# An antibody Fv on the helical face of a THUMP domain

The surface this antibody covers consists of helices flanked by loops and a short stretch of strand, with charged side chains scattered among hydrophobic ones. It belongs to the THUMP domain of a probable tRNA sulfurtransferase from Streptococcus suis. All structures and binding effects described here are computed, and none is measured.

Target sequence: QEVSASLKKIFGIQNFAPSYKIEKSVPALKEAVVEIMQTIYKEGMTFKIAARRSDHSFELDSRDLNQVLGDAVFTAIPNVQVQMKSPDITLRVEIRPDAAYISHEE

Starting design: VH: EVQLVQSGAEVKKPGASVKVSCKASGYTFTSYFMHWVRQAPGQGLEWIGYIIPSIDETTYRRKFQGRVTMTADTSTSTVYMELSSLRSEDTAVYYCARNKLGGTYSDYWGQGTLVTVSS VL: DVQVTQSPSSLSASVGDRVTITCRSSQSVESNDGDNVLSWYLHKPGKAPQLLIYEASSRASGVPDRFSGSGSGTDFTLTISSLQPEDFATYYCQQTNYQPATFGQGTKVEIK

The predicted pose of the binder on its target:
């Protein structure tokens, strides 16, 4: 798909899945998860944010990131639903010392 | 002692704006989210949104997006919530409440600010 | 939005009674870490809401041990083992596992 071709331009492939390399800031992360979701979301899909930090100095921990980033998606995409078990879309967010990395699974 | 002290009651006409303040004391202001919750007469509690003062980030419930603005002043440990284009259904008691970063609950609440919108 | 429904909507009780209030969520509030992200609040008119229970069963600081919370997944209970005069109030549960955070409609506990 066109989205997958664009994703392959992003350095930082993790565990054989393409990743977006994102500036390590909350505003940038919010913008990125919204853009990704707007690209891959289809009406009726469910989602979750699965955040992790390998850089523990980042201002928000994983629970806060899940909340803040999930809220951003919820605000931007009317009627989207969160589902913790077997969601249609999982956005994985990894905060590393050099940058943040976002990937998605369906 | 942790305290959240809100500004006094307001009476507004439809179409106006209101700005409610919440001054925090007794804790590290920048280690907490500040949420706003309201209760209309005869209704339950309704979440409005939050601000993270340490990074100046906000999130608003979608029904309030475009009408609410939250700001924080870390030098005075005060958050503000401004609600514009007021309607009669915005009549409510507005509360600030803090959540620790990493937490999912509000352990201290302000005393509430009654905002009455009447023609 | 995730619906959170309390039962009963109101009840009458006497000092010393055991009171139970239930809270049902339309979806599980269990987080990926296994925590049940549900809180209970006490609210009296003209006063600030007060946190009683967080993460389904953890008592907040300063809350008497007559208050206890239990349950998991979608079904939760707040129990007051022996009702005191200061406990006549409206009680709210809140889930914060799903965005937006949602409150139950409230349970008013009145003196008989």
């Amino acid at each position: 798909q066109e989205v997958s071709a664009s994703l392959k331009k992003i350095f930082g492939i993790q565990n054989f899945a393409p990743s977006y390399k994102i500036e390590k800031s909350v505003p940038a992360l919010k913008e990125a998860v919204v853009e990704i979701m707007q690209t891959i979301y289809k009406e009726g899909m469910t989602f979750k944010i699965a955040a992790r930090r390998s850089d523990h100095s980042f201002e928000l921990d994983s629970r806060d990131l899940n909340q803040v980033l999930g809220d951003a998606v919820f605000t931007a995409i009317p009627n989207v639903q969160v589902q913790m078990k077997s969601p249609d879309i999982t956005l994985r967010v990894e905060i590393r010392p050099d940058a943040a990395y976002i990937s998605h699974e369906e | 002692e942790v305290q959240l002290v809100q500004s006094g009651a307001e009476v507004k006409k439809p179409g106006a704006s209101v700005k409610v303040s919440c001054k925090a004391s007794g804790y590290t202001f920048t280690s907490y989210f500040m949420h706003w919750v309201r209760q209309a007469p005869g209704q339950g509690l309704e979440w409005i949104g939050y601000i993270i003062p340490s990074i100046d980030e906000t999130t608003y419930r979608r029904k309030f997006q475009g009408r609410v603005t939250m700001t924080a002043d870390t030098s005075t440990s005060t958050v503000y919530m401004e609600l514009s284009s007021l309607r009669s259904e915005d009549t409510a008691v507005y509360y600030c409440a803090r959540n620790k970063l990493g937490g999912t609950y509000s352990d201290y609440w302000g005393q509430g600010t009654l905002v009455t919108v009447s023609s | 939005d995730v619906q959170v429904t309390q039962s009963p909507s109101s009840l009458s009780a006497s000092v010393g009674d055991r009171v139970t209030i239930t809270c049902r969520s339309s979806q599980s509030v269990e987080s990926n870490d296994g925590d049940n992200v549900l809180s209970w609040y006490l609210h009296k008119p003209g006063k600030a809401p007060q946190l009683l229970i967080y993460e389904a069963s953890s008592r907040a600081s300063g809350v008497p041990d007559r208050f206890s919370g239990s349950g998991s997944g979608t079904d939760f209970t707040l129990t007051i083992s022996s009702l005191q005069p200061e406990d006549f109030a409206t009680y709210y549960c809140q889930q914060t596992n799903y965005q937006p955070a949602t409150f139950g409609q409230g349970t008013k506990v009145e003196i008989k």

Residues are numbered sequentially along each chain, without an antibody numbering scheme. Each variant is built on, and compared with, the best design up to that point, called the working design.

## The light-chain loops and CDR-H2

Variant 1. True or false: light-chain p.Asp35Tyr/p.Ala101Arg would outperform the working design in binding the target.

Result: False, the two are predicted to tie. In CDR-L1, Asp35 forms a salt bridge with target Arg63, whereas tyrosine lies against that arginine and hydrogen-bonds to it. In CDR-L3, Ala101 has no lasting contact, whereas arginine reaches target Gln67 with a hydrogen bond and Asp71 with a salt bridge. Heavy-chain Arg62 also shifts from target Pro78 to Phe74 and Ile77. The contacts do not explain why these additions bring no net gain. Neither swap is kept.

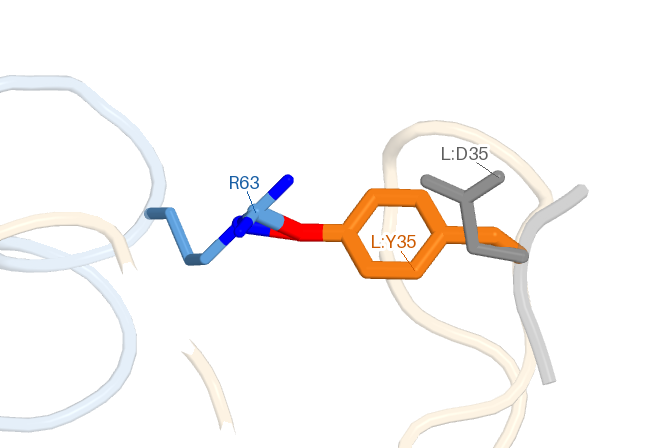
Light-chain p.Asp35Tyr beside target Arg63, with the old side chain gray, the new one orange and the target blue. Throughout, dashed lines are the polar contacts of just the one model drawn; the text counts only contacts that most of the models share.

Variant 2. True or false: heavy-chain p.Ile55Asn / light-chain p.Pro100Ile would cost the binder some of its binding.

Result: True, a large loss is predicted. In the working design, Ile55 of CDR-H2 rests against target Val26, Glu59 and Leu60, and Pro100 of CDR-L3 meets target Phe74. The variant cannot be placed reliably on the target. Polar asparagine may suit the first patch poorly, and removing proline may loosen CDR-L3, but the two effects cannot be separated.

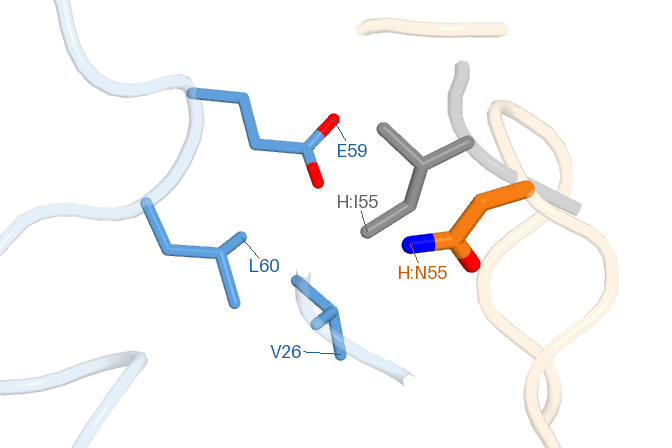
Heavy-chain p.Ile55Asn with target Val26, Glu59 and Leu60.

Variant 3. Up, down, or flat: binding after heavy-chain p.Glu57Tyr / light-chain p.Asp35Glu?

Result: Down, and steeply, in the prediction. Glu57 of CDR-H2 lies against target Val26 and Pro27 and pairs with the positive charge of Lys30. Tyrosine cannot supply that salt bridge. The light-chain swap preserves the charge facing target Arg63 but lengthens its tether. Either could be responsible, and the new binding geometry is too uncertain to say more.

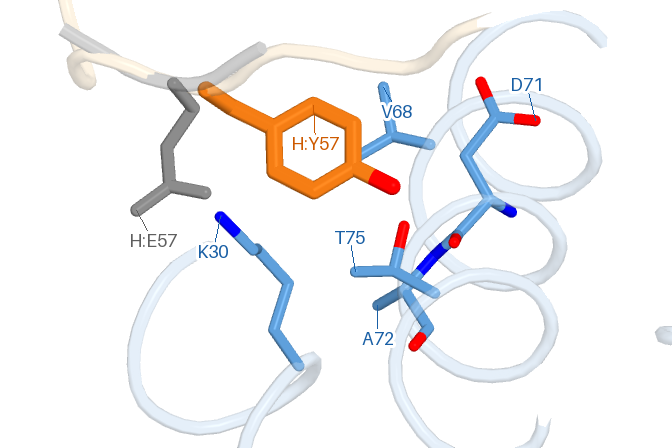
Heavy-chain p.Glu57Tyr with target Lys30, Val68, Asp71, Ala72 and Thr75, the old binder overlaid on the new pose.

Variant 4. Would heavy-chain p.Ile55Asn / light-chain p.Glu30Leu be a step backward?

Result: Yes, predicted binding worsens greatly, and no dependable bound arrangement emerges. Glu30 of CDR-L1 only grazes target Met84, so it has little direct contact to lose. Suspicion falls on the loss of heavy-chain Ile55 packing, shared with variant 2, although that swap is never tested alone.

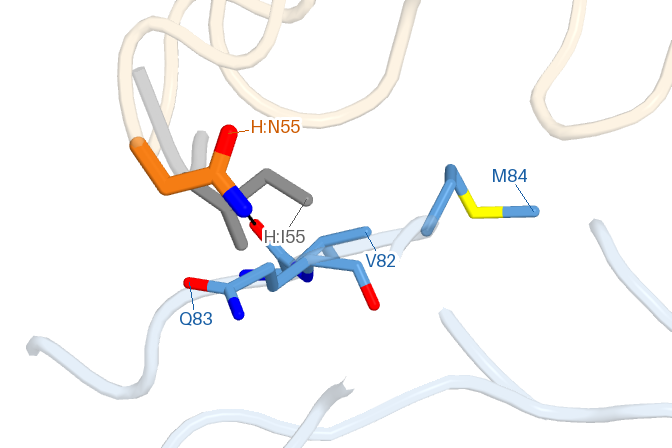
Heavy-chain p.Ile55Asn with target Val82, Gln83 and Met84, the old binder overlaid on the new pose.

## Around the target helix carrying Arg63 and Asp71

Variant 5. Explain whether heavy-chain p.Asn99Arg / light-chain p.Asp35Tyr gains or loses affinity compared with the working design.

Result: It gains predicted affinity, and both swaps enter the working design. Asn99 of CDR-H3 has no stable partner, while the longer arginine just reaches target Gln67. Light-chain Tyr35 exchanges the salt bridge to target Arg63 for packing, and light-chain Gln27 gains a hydrogen bond to the backbone of target Val82. An aromatic ring is a good surface for arginine, and added positive charge may suit this helix's aspartates, but the gain belongs to the pair.

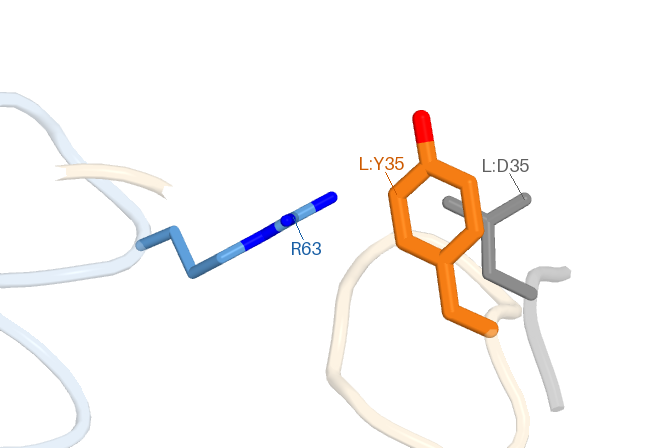
Light-chain p.Asp35Tyr with target Arg63.

Variant 6. True or false: heavy-chain p.Phe33Asn would outperform the working design.

Result: False, it is predicted to underperform by a wide margin. Phe33 of CDR-H1 covers target Asp64 and Val68. With asparagine there, the binder's placement becomes uncertain. A small polar side chain probably cannot replace the ring's broad contact with the helix.

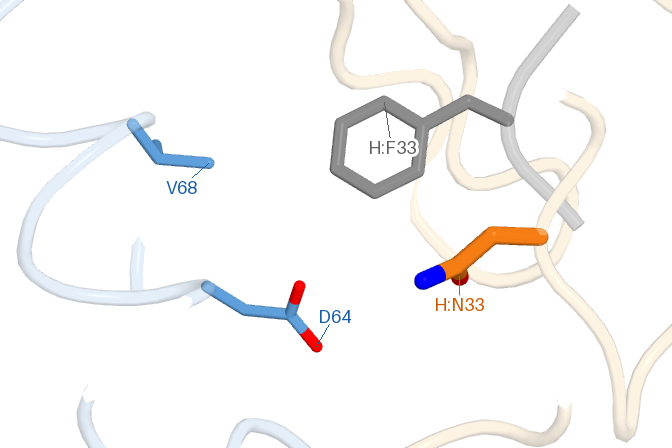
Heavy-chain p.Phe33Asn with target Asp64 and Val68.

Variant 7. True or false: heavy-chain p.Tyr50Leu / light-chain p.Tyr98Arg would cost some binding.

Result: True, much of the computed binding is lost. Tyr50 of CDR-H2 touches target Asp71 and hydrogen-bonds to it, while Tyr98 of CDR-L3 lies on target Val82 and Met84. Leucine lacks the hydroxyl, and arginine brings charge to a hydrophobic patch. Both are plausible causes, with no trustworthy structure to decide between them.

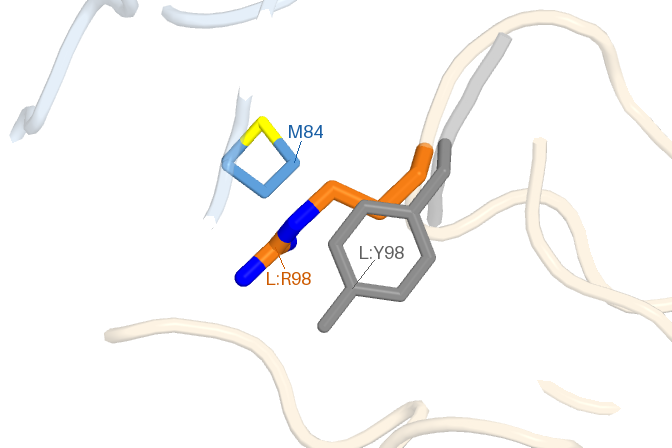
Light-chain p.Tyr98Arg with target Met84, the old binder overlaid on the new pose.

Variant 8. Up, down, or flat: binding after light-chain p.Ala101Arg?

Result: Up, by a large predicted margin, and the swap is kept. Where alanine makes no lasting contact, arginine hydrogen-bonds to target Gln67 and forms a salt bridge with Asp71. Light-chain Gln99 gains a hydrogen bond to the backbone of that aspartate, while light-chain Gln27 loses its bond to target Val82. Arginine's reach and charge appear well matched to this site. This design differs from variant 1 only by heavy-chain Arg99, which suggests that the heavy-chain arginine also matters in this combination.

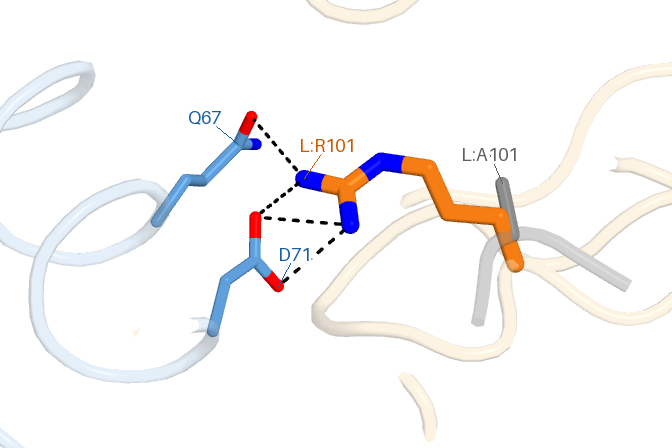
Light-chain p.Ala101Arg with target Gln67 and Asp71.

Variant 9. Would heavy-chain p.Tyr50Ala / light-chain p.Asp33Gln be a step backward?

Result: Yes, modelled binding worsens sharply. Alanine cannot make the hydrogen bond from heavy-chain Tyr50 to target Asp71, and neutral glutamine cannot keep the salt bridge from CDR-L1 Asp33 to target Arg63. The resulting complex is too uncertain to interpret. Both variants lacking this tyrosine fare badly, but each carries a second swap.

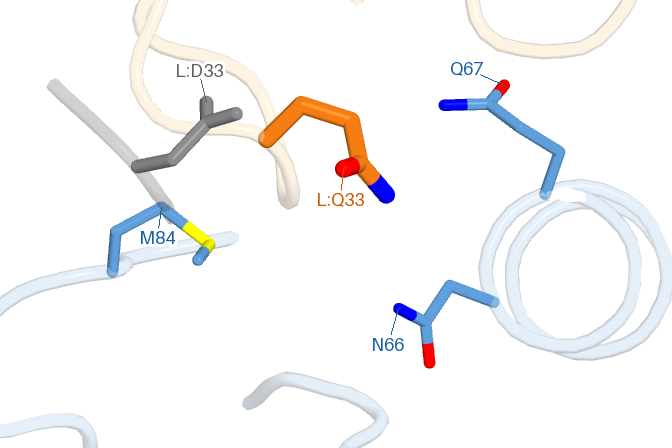
Light-chain p.Asp33Gln with target Asn66, Gln67 and Met84, the old binder overlaid on the new pose.

Variant 10. Explain whether light-chain p.Asn32Ala/p.Arg101Ser gains or loses affinity.

Result: It is expected to lose affinity. Asn32 of CDR-L1 hydrogen-bonds to target Asn66 and the backbone of Ile49, and light-chain Arg101 holds target Gln67 and Asp71. Neither shorter replacement keeps a steady contact. Target Arg63 also loses its contacts with heavy-chain Gly102 and light-chain Tyr35 and Glu55. New packing by heavy-chain Tyr50 and Arg62 apparently fails to compensate.

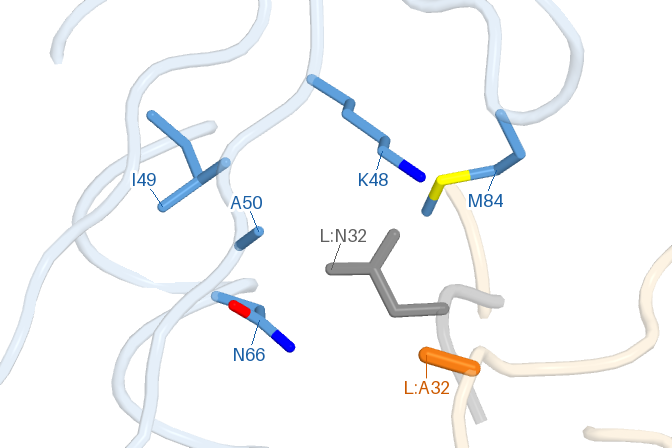
Light-chain p.Asn32Ala with target Lys48, Ile49, Ala50, Asn66 and Met84.

## The CDR3 loops and CDR-H1

Variant 11. True or false: heavy-chain p.Gly102Tyr would outperform the working design.

Result: False, its predicted binding is far weaker. Gly102 of CDR-H3 uses its backbone to hydrogen-bond with target Arg63 and Asp64. The tyrosine variant has no well-defined position on the target. Glycine permits close approach and unusual backbone angles, and a bulky side chain may prevent either.

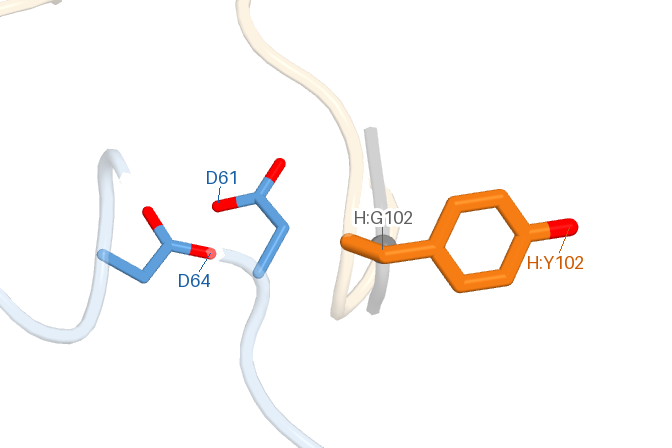
Heavy-chain p.Gly102Tyr with target Asp61 and Asp64, the old binder overlaid on the new pose.

Variant 12. True or false: light-chain p.Thr96Ser/p.Asn97Leu would cost some binding.

Result: False; it gains predicted binding, and both CDR-L3 swaps are kept. At position 96, threonine and serine alike only brush target Gln67. At position 97, asparagine skims target Gln67 and Met84, whereas leucine settles against Met84. Light-chain Gln27 regains its bond to the backbone of target Val82, while heavy-chain Thr104 leaves target Arg63. Hydrophobic pairing of leucine with methionine is a reasonable explanation, though neither swap is isolated.

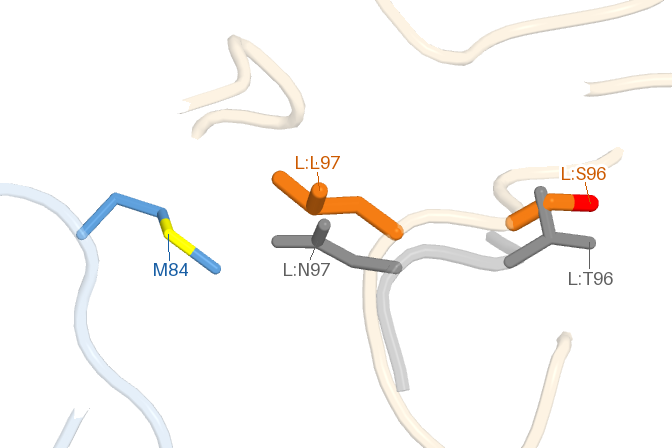
Light-chain p.Thr96Ser/p.Asn97Leu with target Met84.

Variant 13. Up, down, or flat: binding after heavy-chain p.Phe33Asp?

Result: Down, with a large computed loss. The ring covering target Asp64 and Val68 gives way to a negative charge close to Asp64. Light-chain Gln27, Gln99 and Pro100 also lose contacts with target Val82, Asp71 and Phe74, respectively. Repulsion may contribute, but neutral asparagine also fares badly here, so lost ring packing is the inference that fits both variants.

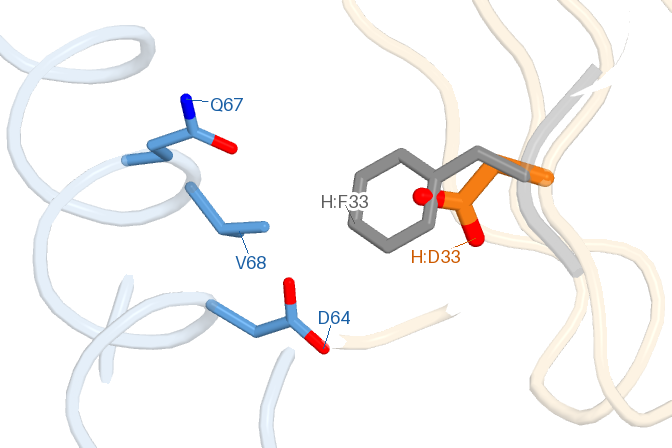
Heavy-chain p.Phe33Asp with target Asp64, Gln67 and Val68.

Variant 14. Would heavy-chain p.Gly103Arg be a step backward?

Result: No, the prediction is more like standing still. At this CDR-H3 position, glycine and arginine both make only glancing contact with target Asp64, so the opposite charges yield no salt bridge. Light-chain Tyr98 gains contacts with target Phe47 and Ile49, light-chain Gln27 moves from target Val82 to Gln81, and light-chain Pro100 leaves target Phe74. These changes may cancel, and the swap is not kept.

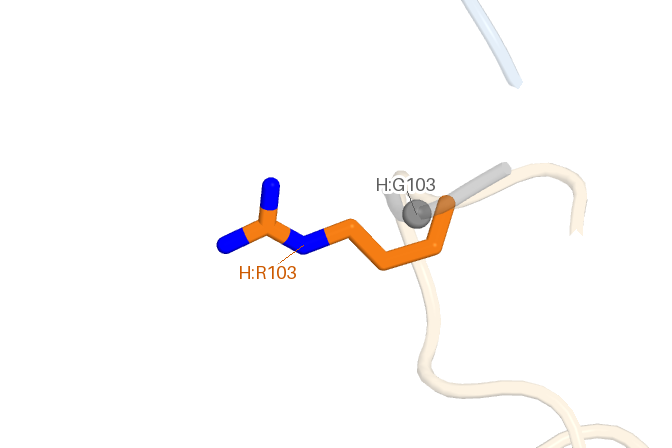
Heavy-chain p.Gly103Arg, with no target residue near enough to be drawn.

## The whole interface

The best design overall is variant 12, predicted to bind far better than the start, with a confidently modelled interface. It carries heavy-chain p.Asn99Arg and light-chain p.Asp35Tyr/p.Thr96Ser/p.Asn97Leu/p.Ala101Arg.

Final design: VH: EVQLVQSGAEVKKPGASVKVSCKASGYTFTSYFMHWVRQAPGQGLEWIGYIIPSIDETTYRRKFQGRVTMTADTSTSTVYMELSSLRSEDTAVYYCARRKLGGTYSDYWGQGTLVTVSS VL: DVQVTQSPSSLSASVGDRVTITCRSSQSVESNDGYNVLSWYLHKPGKAPQLLIYEASSRASGVPDRFSGSGSGTDFTLTISSLQPEDFATYYCQQSLYQPRTFGQGTKVEIK

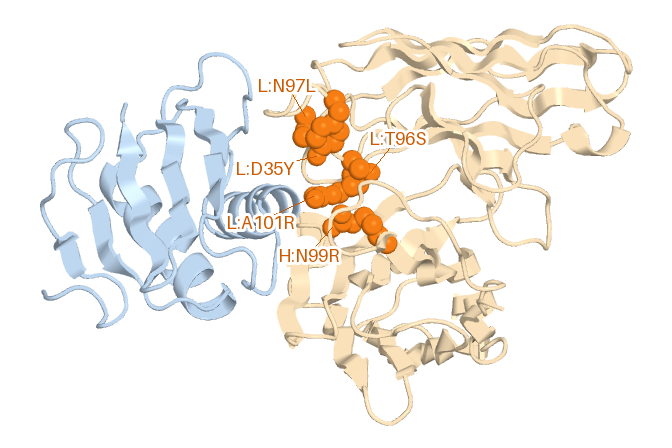
The final complex, with the target pale blue, the binder pale orange and side chains that differ from the start as orange spheres.

Along the target's central helix, the predictions favor long, positive side chains that reach its aspartates. In the final model, light-chain Arg101 pairs with target Asp71, heavy-chain Arg99 pairs with target Asp64, and both hydrogen-bond to target Gln67. Aromatic residues accompany them: heavy-chain Phe33 over target Asp64 and Val68, heavy-chain Tyr50 at target Asp71, and light-chain Tyr35 against target Arg63.

Around that center, the favored design places hydrophobic surface on hydrophobic patches, with heavy-chain Ile55 at target Val26 and Leu60, light-chain Leu97 and Tyr98 at target Met84, and light-chain Pro100 at target Phe74. Acidic heavy-chain Glu57 and light-chain Glu55 answer target Lys30 and Arg63, and light-chain Asn32 hydrogen-bonds to the target strand. Support for these outer positions comes from paired swaps or contacts alone.

The predictions argue most clearly against a small polar or acidic residue in place of heavy-chain Phe33, and against a bulky one in place of heavy-chain Gly102. More tentatively, they discourage making the hydrophobic contacts polar or shortening the side chains that supply hydrogen bonds.